# Reading an antibody interface on a DUF2281 protein

The target is a DUF2281 domain-containing protein, or possibly one domain of it. The binding site is largely helical and mixes hydrophobic, aromatic and charged side chains.

Target sequence: MDLKEKRELVAGFLRRCVDYASESISRKRERGVGEEEISKWTAYKEFTEHAAIEVSSGDLDSWLEDE

Starting antibody Fv: VH: EVQLQQSGAELVKPGASVKLSCKASGYTFTLTDMHWVKQRPGRGLEWIGRIFPFEDYAKYNEKFKSKATLTVDKPSSTAYMQLSSLTSEDSAVYYCARESLYTQNSIDYWGQGTTLTVSS VL: QAVVTQESALTTSPGETVTLTCRSSTGAITEDNGPNWVQEKPDHLFTGLIGGTSNRFPGVPARFSGSLIGNKAALTITGAQTEDEAIYFCALVYNKLWVFGGGTKLTVL

Folding the sequences together gives this model.
Amino acid sequence: MDLKEKRELVAGFLRRCVDYASESISRKRERGVGEEEISKWTAYKEFTEHAAIEVSSGDLDSWLEDE
Amino acid sequence: EVQLQQSGAELVKPGASVKLSCKASGYTFTLTDMHWVKQRPGRGLEWIGRIFPFEDYAKYNEKFKSKATLTVDKPSSTAYMQLSSLTSEDSAVYYCARESLYTQNSIDYWGQGTTLTVSS
Amino acid sequence: QAVVTQESALTTSPGETVTLTCRSSTGAITEDNGPNWVQEKPDHLFTGLIGGTSNRFPGVPARFSGSLIGNKAALTITGAQTEDEAIYFCALVYNKLWVFGGGTKLTVL
């Protein structure tokens, strides 16, 4: 698997996690869950979103390479 | 090569429960969703639900919410579907199907199917 | 809940271009519904063809193409082959929830 394929694979996975986190946040708001829990999920989502961007851009290529 | 190997045919009595399995190989199991689909003759395909193994999180067709329970065993790369309170309406072929690693909401590989017969 | 409707049966000949359609009871099909096309051959052999409207999966012959036409999703087979005789299902996605169509039996004579 070349580096471009590895980027696509990992970024795709991270975007899936972001998407499910967004759904979780929406459900928790509808149910009236407290702001502390929603804040934790929002931080997870934002961190994961930034990680997906860094992987896609090649900024984390050294982490994807087999040694 | 990607393979989804489903458990063998089941013959069960009404009122019982059954747990069907789908062992994935040829890719990293936790990267994408596994779907479950029901097929009865003349009734086409019915989507039962999906599970994201990494989060252990399932979504269901409302019709099946009280019938089906989706789980995974990450170490064995195996997805499970338990069907409860079985009736003759549950007799069907059941498939697991993988969502593409690259395109969300795109089913690319299908298991061979498991035939379930509910008979009194 | 959405009802997804397909032609019950279509007949074509080898070398002909045939288009199968998929319609939603809820309105026009858009990219957000990410239409999928799946082929079923005997005995219960299911093969994914297309996802996300037009994205052909690896190994699927180039004669298969997907598109949106008007309010419908379409699967076009350009230069049908005898081995394309099969049942074709479309599926539409609504916020990660899936609905399959009734399937189209394609006969190639």
């Amino acid at each position: 698997m070349d580096l471009k394929e590895k980027r696509e694979l990992v970024a795709g996975f991270l975007r899936r996690c972001v998407d499910y986190a967004s759904e979780s946040i929406s459900r928790k708001r509808e149910r009236g869950v407290g702001e502390e829990e929603i804040s934790k999920w929002t931080a997870y989502k934002e961190f994961t979103e930034h990680a997906a961007i860094e992987v896609s851009s090649g900024d984390l290529d050294s982490w994807l390479e087999d040694e | 090569e990607v393979q989804l190997q489903q458990s063998g045919a089941e013959l069960v009595k009404p009122g019982a429960s059954v747990k069907l399995s789908c062992k994935a190989s040829g890719y990293t199991f936790t990267l994408t969703d596994m779907h479950w689909v029901k097929q009865r003759p003349g009734r086409g395909l019915e989507w039962i639900g999906r599970i994201f193994p990494f989060e252990d999180y399932a979504k269901y067709n409302e019709k099946f919410k009280s019938k089906a329970t989706l789980t995974v065993d990450k170490p064995s790369s195996t997805a499970y579907m338990q069907l409860s309170s079985l009736t003759s309406e549950d007799s069907a072929v059941y498939y697991c199907a993988r969502e593409s690693l690259y395109t969300q909401n795109s089913i690319d590989y299908w298991g061979q199917g498991t035939t379930l017969t509910v008979s009194s | 809940q959405a009802v997804v409707t397909q032609e019950s049966a279509l007949t074509t000949s080898p070398g002909e271009t045939v288009t199968l359609t998929c319609r939603s009871s809820t309105g026009a099909i858009t990219e957000d519904n990410g239409p999928n096309w799946v082929q079923e051959k005997p005995d219960h052999l299911f093969t994914g063809l297309i996802g996300g409207t037009s994205n052909r999966f690896p190994g699927v012959p180039a004669r298969f193409s997907g598109s949106l036409i008007g309010n419908k999703a379409a699967l076009t087979i350009t230069g049908a082959q005898t081995e394309d005789e099969a049942i074709y299902f479309c599926a539409l996605v609504y916020n990660k929830l899936w609905v399959f169509g009734g399937g189209t039996k394609l006969t190639v004579l």

All structures and changes in binding described here come from computation, not experiment. Numbering runs sequentially along each chain. The parent is the best design so far, on which each trial is built and against which it is judged.

## CDR-H2 and the target's helical face

Q: Trial 1 makes heavy-chain Thr30→Ile/Tyr57→Phe/Ala58→Ser. Thr30 grazes target Phe13, Tyr57 lies against target Tyr20 and hydrogen-bonds to Arg27, and Ala58 has no consistent partner. What happens to binding?

A: Predicted affinity rises, and this becomes the parent. Phe57 rests on target Tyr20, Glu23, Ser24 and Arg27, the Ser58 backbone hydrogen-bonds to Arg27, and Ile30 still only grazes Phe13. Broader packing may help, but no single swap can take the credit.

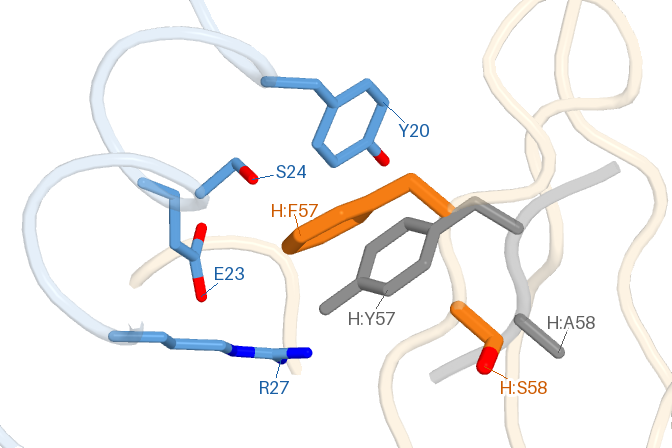
Heavy-chain Tyr57→Phe/Ala58→Ser is shown with old side chains gray, new ones orange, and target Tyr20, Glu23, Ser24 and Arg27 blue. The close-ups each come from a single predicted structure, whose polar contacts are dashed; the text follows the consensus of the predictions, so the two can differ.

Q: Heavy-chain Glu55 touches target Cys17 and hydrogen-bonds to Tyr44. How does Glu55→Met fare in trial 2?

A: The variant is predicted to bind more tightly and is carried forward. Met55 nestles against target Cys17, Tyr20 and Trp41, a nonpolar patch that probably suits a flexible hydrophobic side chain better than a carboxylate.

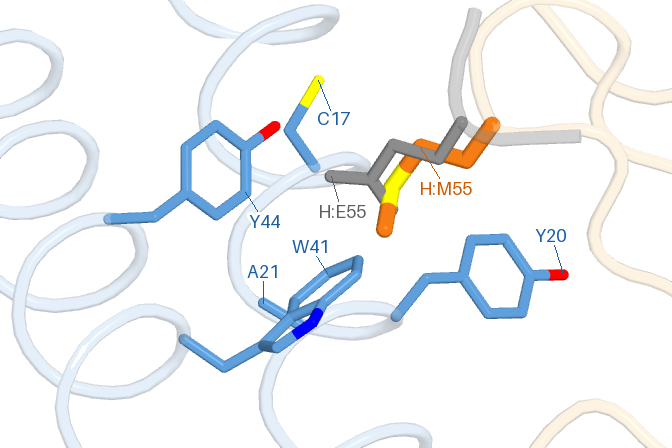
Heavy-chain Glu55→Met appears with target Cys17, Tyr20, Ala21, Trp41 and Tyr44.

Q: Trial 3 tries heavy-chain Phe52→Tyr/Phe54→Gly/Phe57→Asn. Phe52 covers target Phe13, Arg16, Cys17 and Tyr20, Phe54 shares Phe13 and Cys17, and Phe57 reaches from Tyr20 to Arg27. What follows?

A: Predicted affinity falls sharply, so the parent stays. The variant cannot be placed reliably on the target. Losing the rings at heavy-chain 54 and 57 plausibly strips away packing, though the new hydroxyl at 52 could also matter.

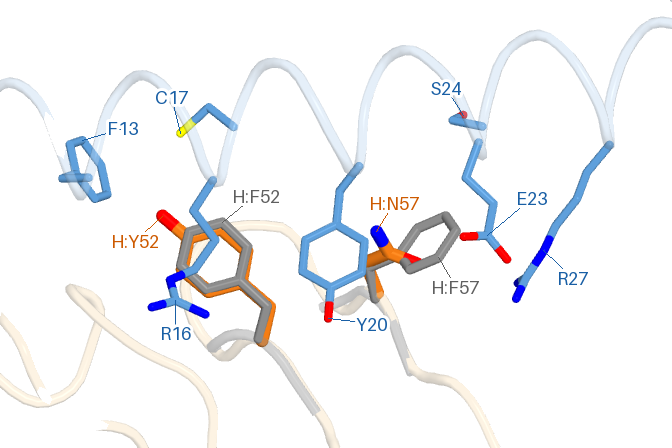
Heavy-chain Phe52→Tyr/Phe57→Asn is overlaid on the parent's pose near target Phe13, Arg16, Tyr20 and Arg27.

## Around target Arg16 and Tyr20

Q: Light-chain Lys96, in CDR-L3, forms a salt bridge with target Asp19, touches Tyr20 and sits near Arg16. What does Lys96→Phe do in trial 4?

A: This design is predicted to bind more weakly and is set aside. Phe96 touches Asp19 but cannot pair with its charge, and it leaves Tyr20. Those losses may outweigh any relief from repulsion with Arg16.

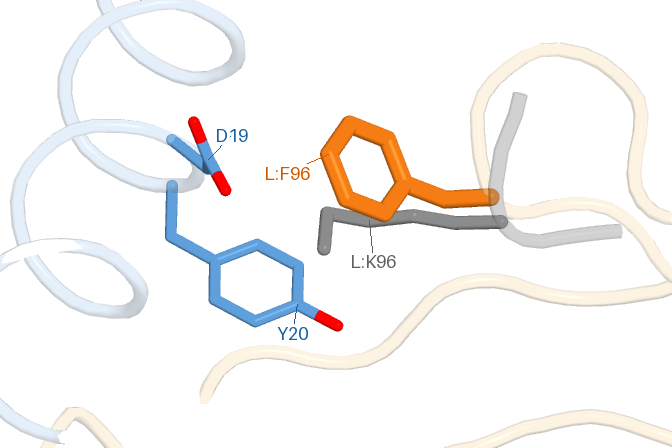
Light-chain Lys96→Phe is drawn beside target Asp19 and Tyr20.

Q: Trial 5 makes heavy-chain Glu99→Asp in CDR-H3, where Glu99 forms a salt bridge with target Arg16. How does binding respond?

A: Predicted affinity is about the same, and the parent keeps glutamate. Asp99 preserves the bridge, suggesting that either acid can reach.

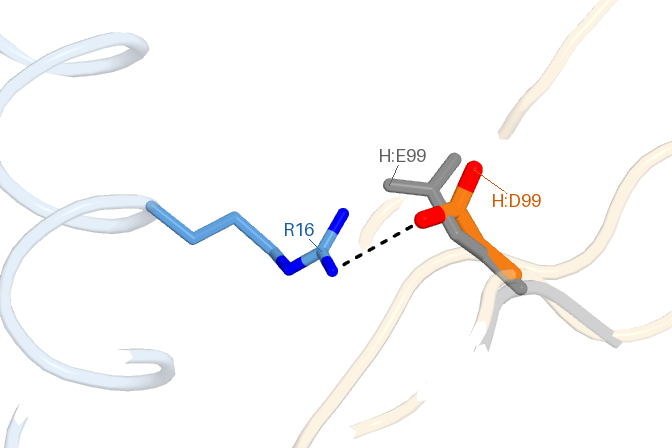
Heavy-chain Glu99→Asp is shown with target Arg16.

Q: In CDR-H1, heavy-chain Asp33 also pairs with target Arg16 and hydrogen-bonds to Tyr20. What comes of Asp33→Gln in trial 6?

A: The variant is predicted to bind far more weakly and is dropped. Its position on the target is uncertain, but losing the negative charge beside Arg16 is a likely cause.

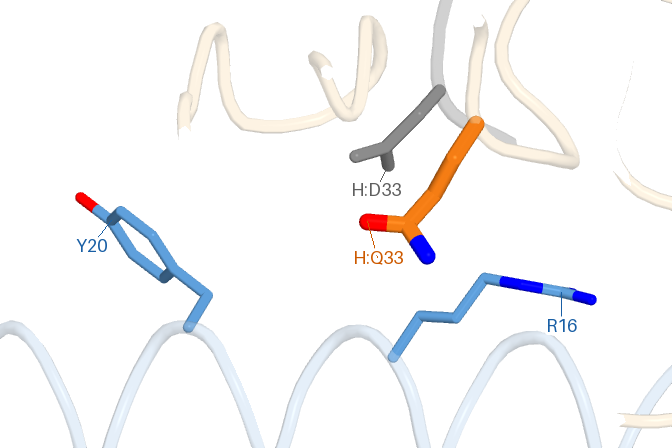
Heavy-chain Asp33→Gln appears beside target Arg16 and Tyr20.

## Along the helix from target Leu9 to Arg27

Q: Trial 7 combines heavy-chain Leu31→Tyr/Phe54→Tyr/Lys59→Asn. Leu31 contacts target Leu9 and Phe13, Phe54 contacts target Phe13 and Cys17, and Lys59 forms a salt bridge with target Glu23. What is the result?

A: Predicted affinity falls, and the parent stands. Both tyrosines keep the old partners, whereas Asn59 only brushes the target. The lost bridge may be responsible, as may hydroxyls placed on a nonpolar surface.

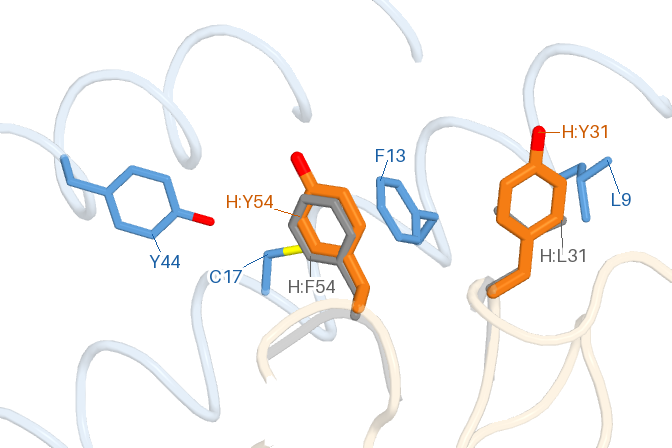
Heavy-chain Leu31→Tyr/Phe54→Tyr is drawn with target Leu9, Phe13, Cys17 and Tyr44.

Q: Trial 8 makes heavy-chain Leu31→Phe/Asp33→Lys/Tyr102→Thr. Leu31 meets target Leu9 and Phe13, Asp33 meets target Arg16 and Tyr20, and CDR-H3's Tyr102 meets target Glu8 and Leu9. How does it do?

A: It is predicted to bind much more weakly and is discarded. No dependable model of the complex emerges. Lys33 would probably repel target Arg16, although the other swaps may contribute.

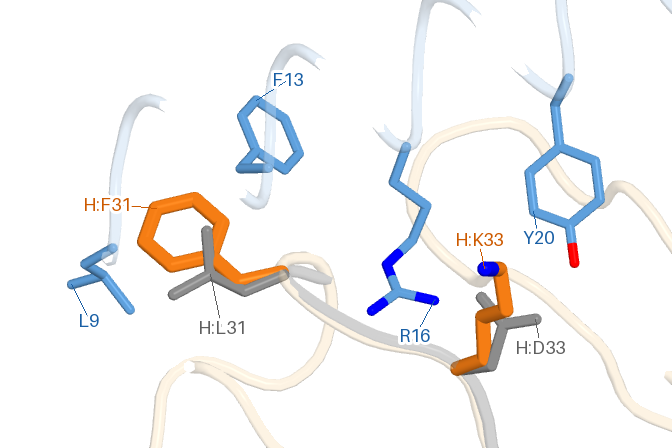
Heavy-chain Leu31→Phe/Asp33→Lys is superimposed on the parent's pose with target Leu9, Phe13, Arg16 and Tyr20.

Q: Heavy-chain Arg50, in CDR-H2, lies near target Arg16 and hydrogen-bonds to Tyr20, while CDR-H3's Gln104 skims the surface around Arg16. What does Arg50→Leu/Gln104→Val bring in trial 9?

A: Predicted affinity rises, making this the new parent. Leu50 just reaches target Tyr20, and Val104 has no lasting contact. Elsewhere, heavy-chain Asp33 adds packing on target Arg16, heavy-chain Met55 reaches target Ala21, and light-chain Lys96 loses its salt bridge. Removing a positive charge near Arg16 plausibly helps, but neither swap is tested alone.

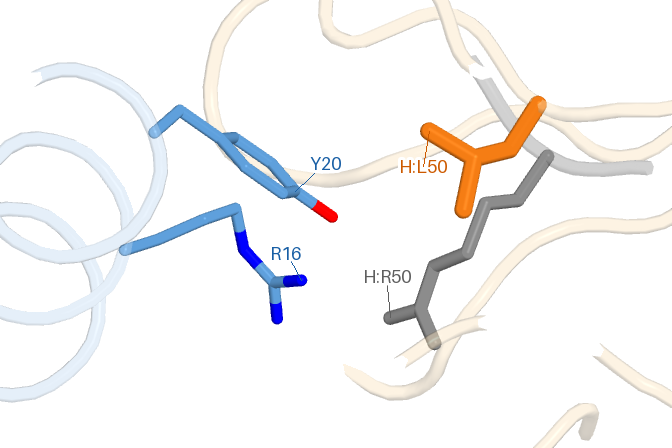
Heavy-chain Arg50→Leu is shown near target Arg16 and Tyr20.

Q: Trial 10 tries heavy-chain Met55→Trp/Lys59→Asn/Ser100→Asp. Met55 sits among target Cys17, Tyr20, Ala21 and Trp41, Lys59 pairs with target Glu23, and CDR-H3's Ser100 grazes target Arg16. What happens?

A: Predicted affinity falls steeply, and none is kept. Trp55 retains the same partners, Asn59 trades the salt bridge for a hydrogen bond to target Arg27, and Asp100 scarcely reaches Arg16. The lost bridge or added bulk may hurt, but the contacts do not explain so large a fall.

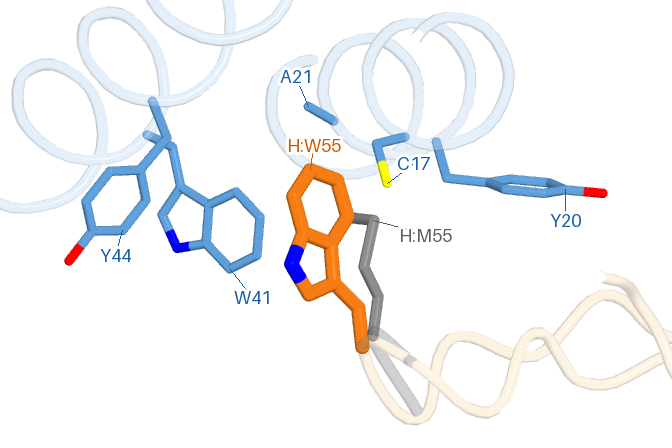
Heavy-chain Met55→Trp appears among target Cys17, Tyr20, Ala21, Trp41 and Tyr44.

## CDR-H1 and its neighbouring loops

Q: Heavy-chain Leu31 leans on target Leu9 and Phe13, and heavy-chain Glu99 pairs with target Arg16. How does Leu31→Asn/Glu99→Gln fare in trial 11?

A: The design is predicted to bind far more weakly, leaving the parent in place. Asn31 keeps Phe13 and gains a backbone hydrogen bond to Arg16 but loses Leu9, while Gln99 cannot form the salt bridge. Both losses may count.

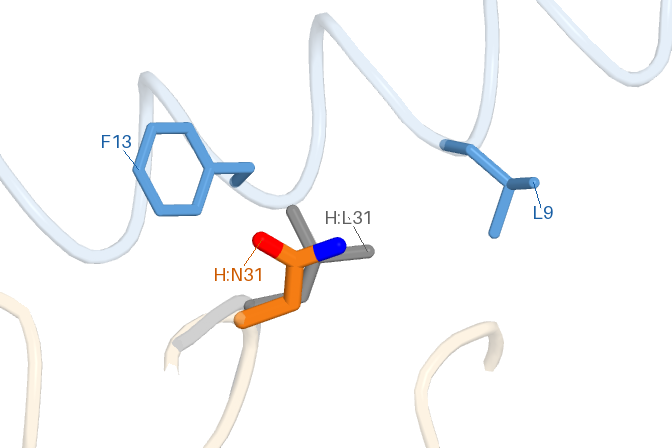
Heavy-chain Leu31→Asn is drawn beside target Leu9 and Phe13.

Q: Trial 12 makes heavy-chain Leu101→Ile, where CDR-H3 rests on target Leu9. What is the effect?

A: Predicted affinity holds roughly level, and leucine stays. Ile101 also touches Leu9, so this spot seems to tolerate either branching pattern.

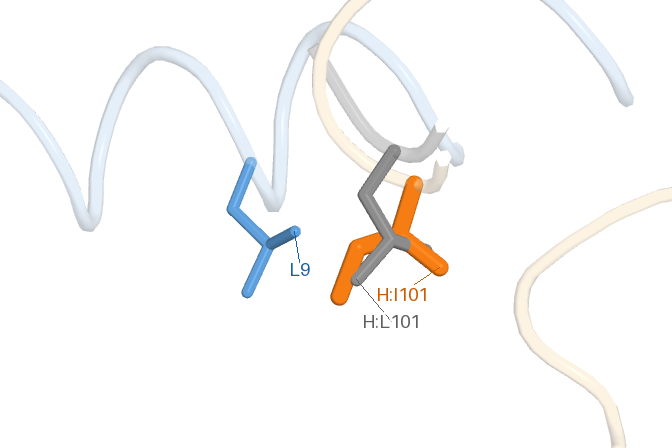
Heavy-chain Leu101→Ile is shown with target Leu9.

Q: Heavy-chain Thr32 hydrogen-bonds to target Arg16. What follows from Thr32→Asn in trial 13?

A: The variant is predicted to bind more weakly and is not kept. Asn32 lacks the hydrogen bond, and neighbouring Leu31 slips off target Leu9. Threonine may therefore help position the loop.

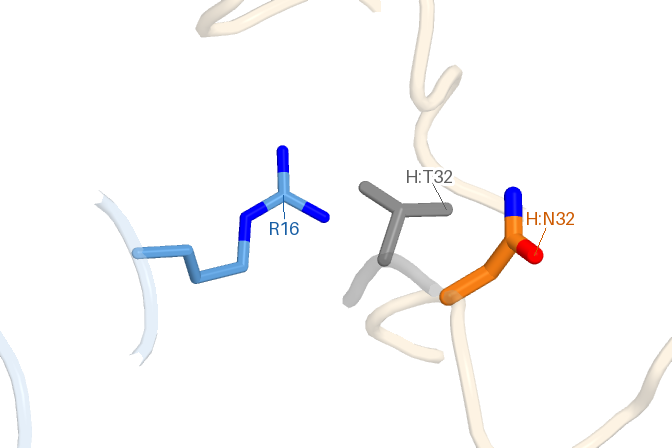
Heavy-chain Thr32→Asn appears with target Arg16.

Q: Trial 14 combines heavy-chain Thr32→Glu/Phe52→Asp/Phe57→Lys. Thr32 hydrogen-bonds to target Arg16, and the rings together cover the target helix from Phe13 to Arg27. How does binding respond?

A: Predicted affinity falls a long way, and the parent remains. With no trustworthy placement, new contacts are unknown. Charged groups are probably poor substitutes for aromatic packing, even when the acids could lie near Arg16.

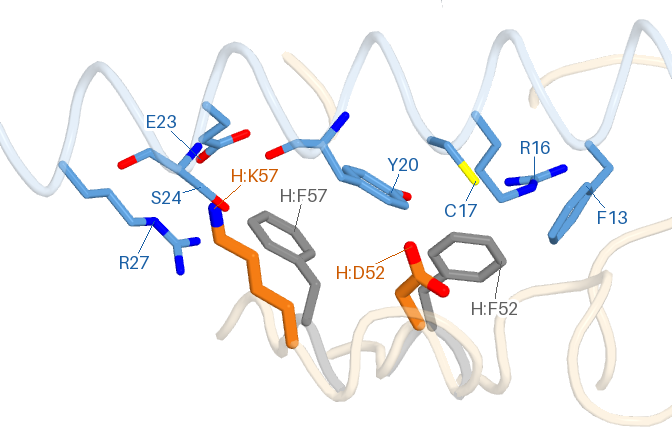
Heavy-chain Phe52→Asp/Phe57→Lys is overlaid on the parent's pose beside target Phe13, Arg16, Tyr20 and Arg27.

Q: Trial 15 makes heavy-chain Asp33→Ser, where the aspartate pairs with target Arg16 and hydrogen-bonds to Tyr20. What results?

A: This variant is predicted to bind much more weakly and is set aside. Ser33 keeps the Tyr20 hydrogen bond but loses the salt bridge, and new backbone bonds to Arg16 from heavy-chain Leu31 and Ser100 apparently cannot compensate. Together with the glutamine and lysine variants, this suggests that position 33 needs its negative charge.

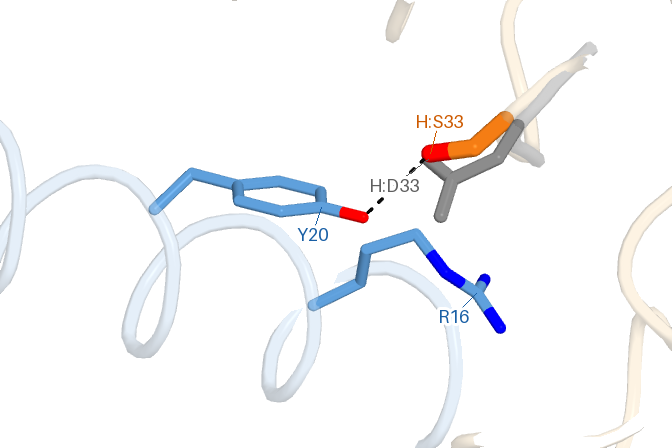
Heavy-chain Asp33→Ser is drawn with target Arg16 and Tyr20.

Q: Heavy-chain Leu31 touches target Leu9 and Phe13, and the heavy-chain Ser58 backbone bonds to target Arg27. What does Leu31→Pro/Ser58→Asn do in trial 16?

A: Predicted affinity falls, so both swaps are dropped. Asn58 keeps its bond. Pro31 retains Phe13 and gains a backbone bond to target Arg16 but leaves Leu9, and heavy-chain Thr32 loses its bond to Arg16. Proline may reshape the loop, though its effect is not isolated.

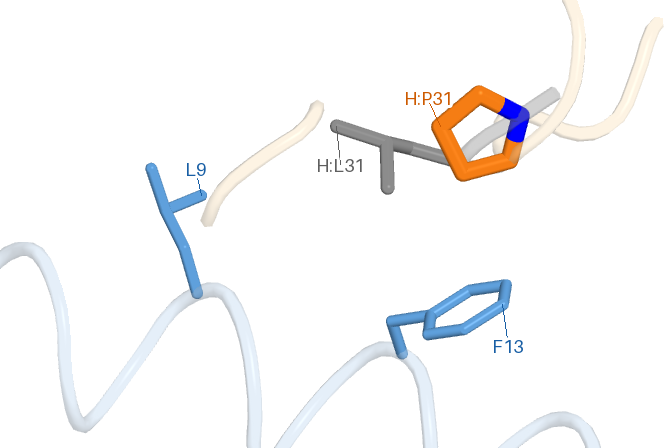
Heavy-chain Leu31→Pro is shown beside target Leu9 and Phe13.

Q: Trial 17 tries heavy-chain Ser58→Thr, where the backbone hydrogen-bonds to target Arg27. How does it compare?

A: Predicted affinity is essentially unchanged, and serine stays. Thr58 keeps the bond, which probably depends little on the side chain.

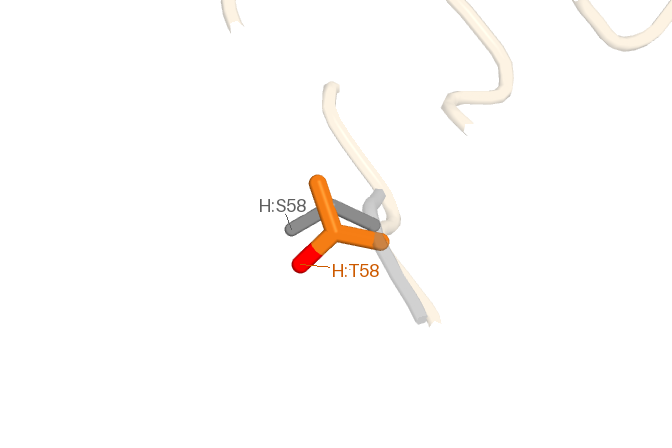
Heavy-chain Ser58→Thr is shown with no target residue near enough to draw.

## The whole interface

The best design comes from trial 9 and is predicted to bind far more tightly than the start, with a confidently modelled interface. It carries heavy-chain Thr30→Ile/Arg50→Leu/Glu55→Met/Tyr57→Phe/Ala58→Ser/Gln104→Val.

Final sequence: VH: EVQLQQSGAELVKPGASVKLSCKASGYTFILTDMHWVKQRPGRGLEWIGLIFPFMDFSKYNEKFKSKATLTVDKPSSTAYMQLSSLTSEDSAVYYCARESLYTVNSIDYWGQGTTLTVSS VL: QAVVTQESALTTSPGETVTLTCRSSTGAITEDNGPNWVQEKPDHLFTGLIGGTSNRFPGVPARFSGSLIGNKAALTITGAQTEDEAIYFCALVYNKLWVFGGGTKLTVL

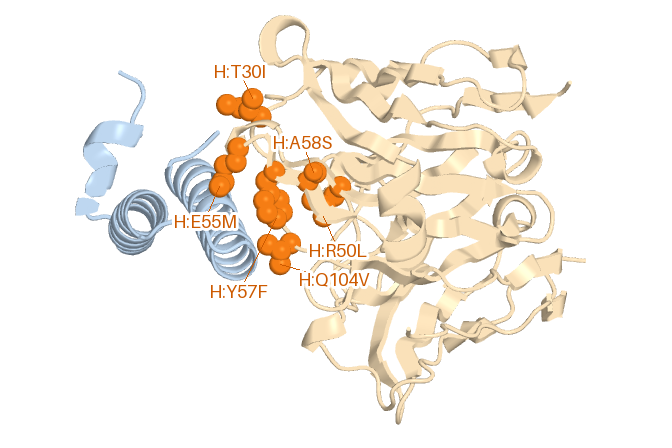
The final complex shows the target in pale blue, the binder in pale orange and side chains changed from the start as orange spheres.

The predictions favor acids facing target Arg16: aspartate at heavy-chain 33 and either glutamate or aspartate at 99, supported by a hydrogen-bonding threonine at 32. Around them, they favor hydrophobic heavy-chain residues: leucine at 31 and leucine or isoleucine at 101 against target Leu9, phenylalanines at 52, 54 and 57 along the helix, and methionine at 55 beside target Trp41. Lysine appears useful at heavy-chain 59, opposite target Glu23, and is preferred to phenylalanine at light-chain 96. Serine or threonine suits heavy-chain 58.

The predictions argue against neutralizing the acids, especially heavy-chain Asp33. Less certainly, because the evidence comes from combined swaps, they also disfavor a positive charge at heavy-chain 50 and small, polar or charged replacements for the CDR-H2 rings.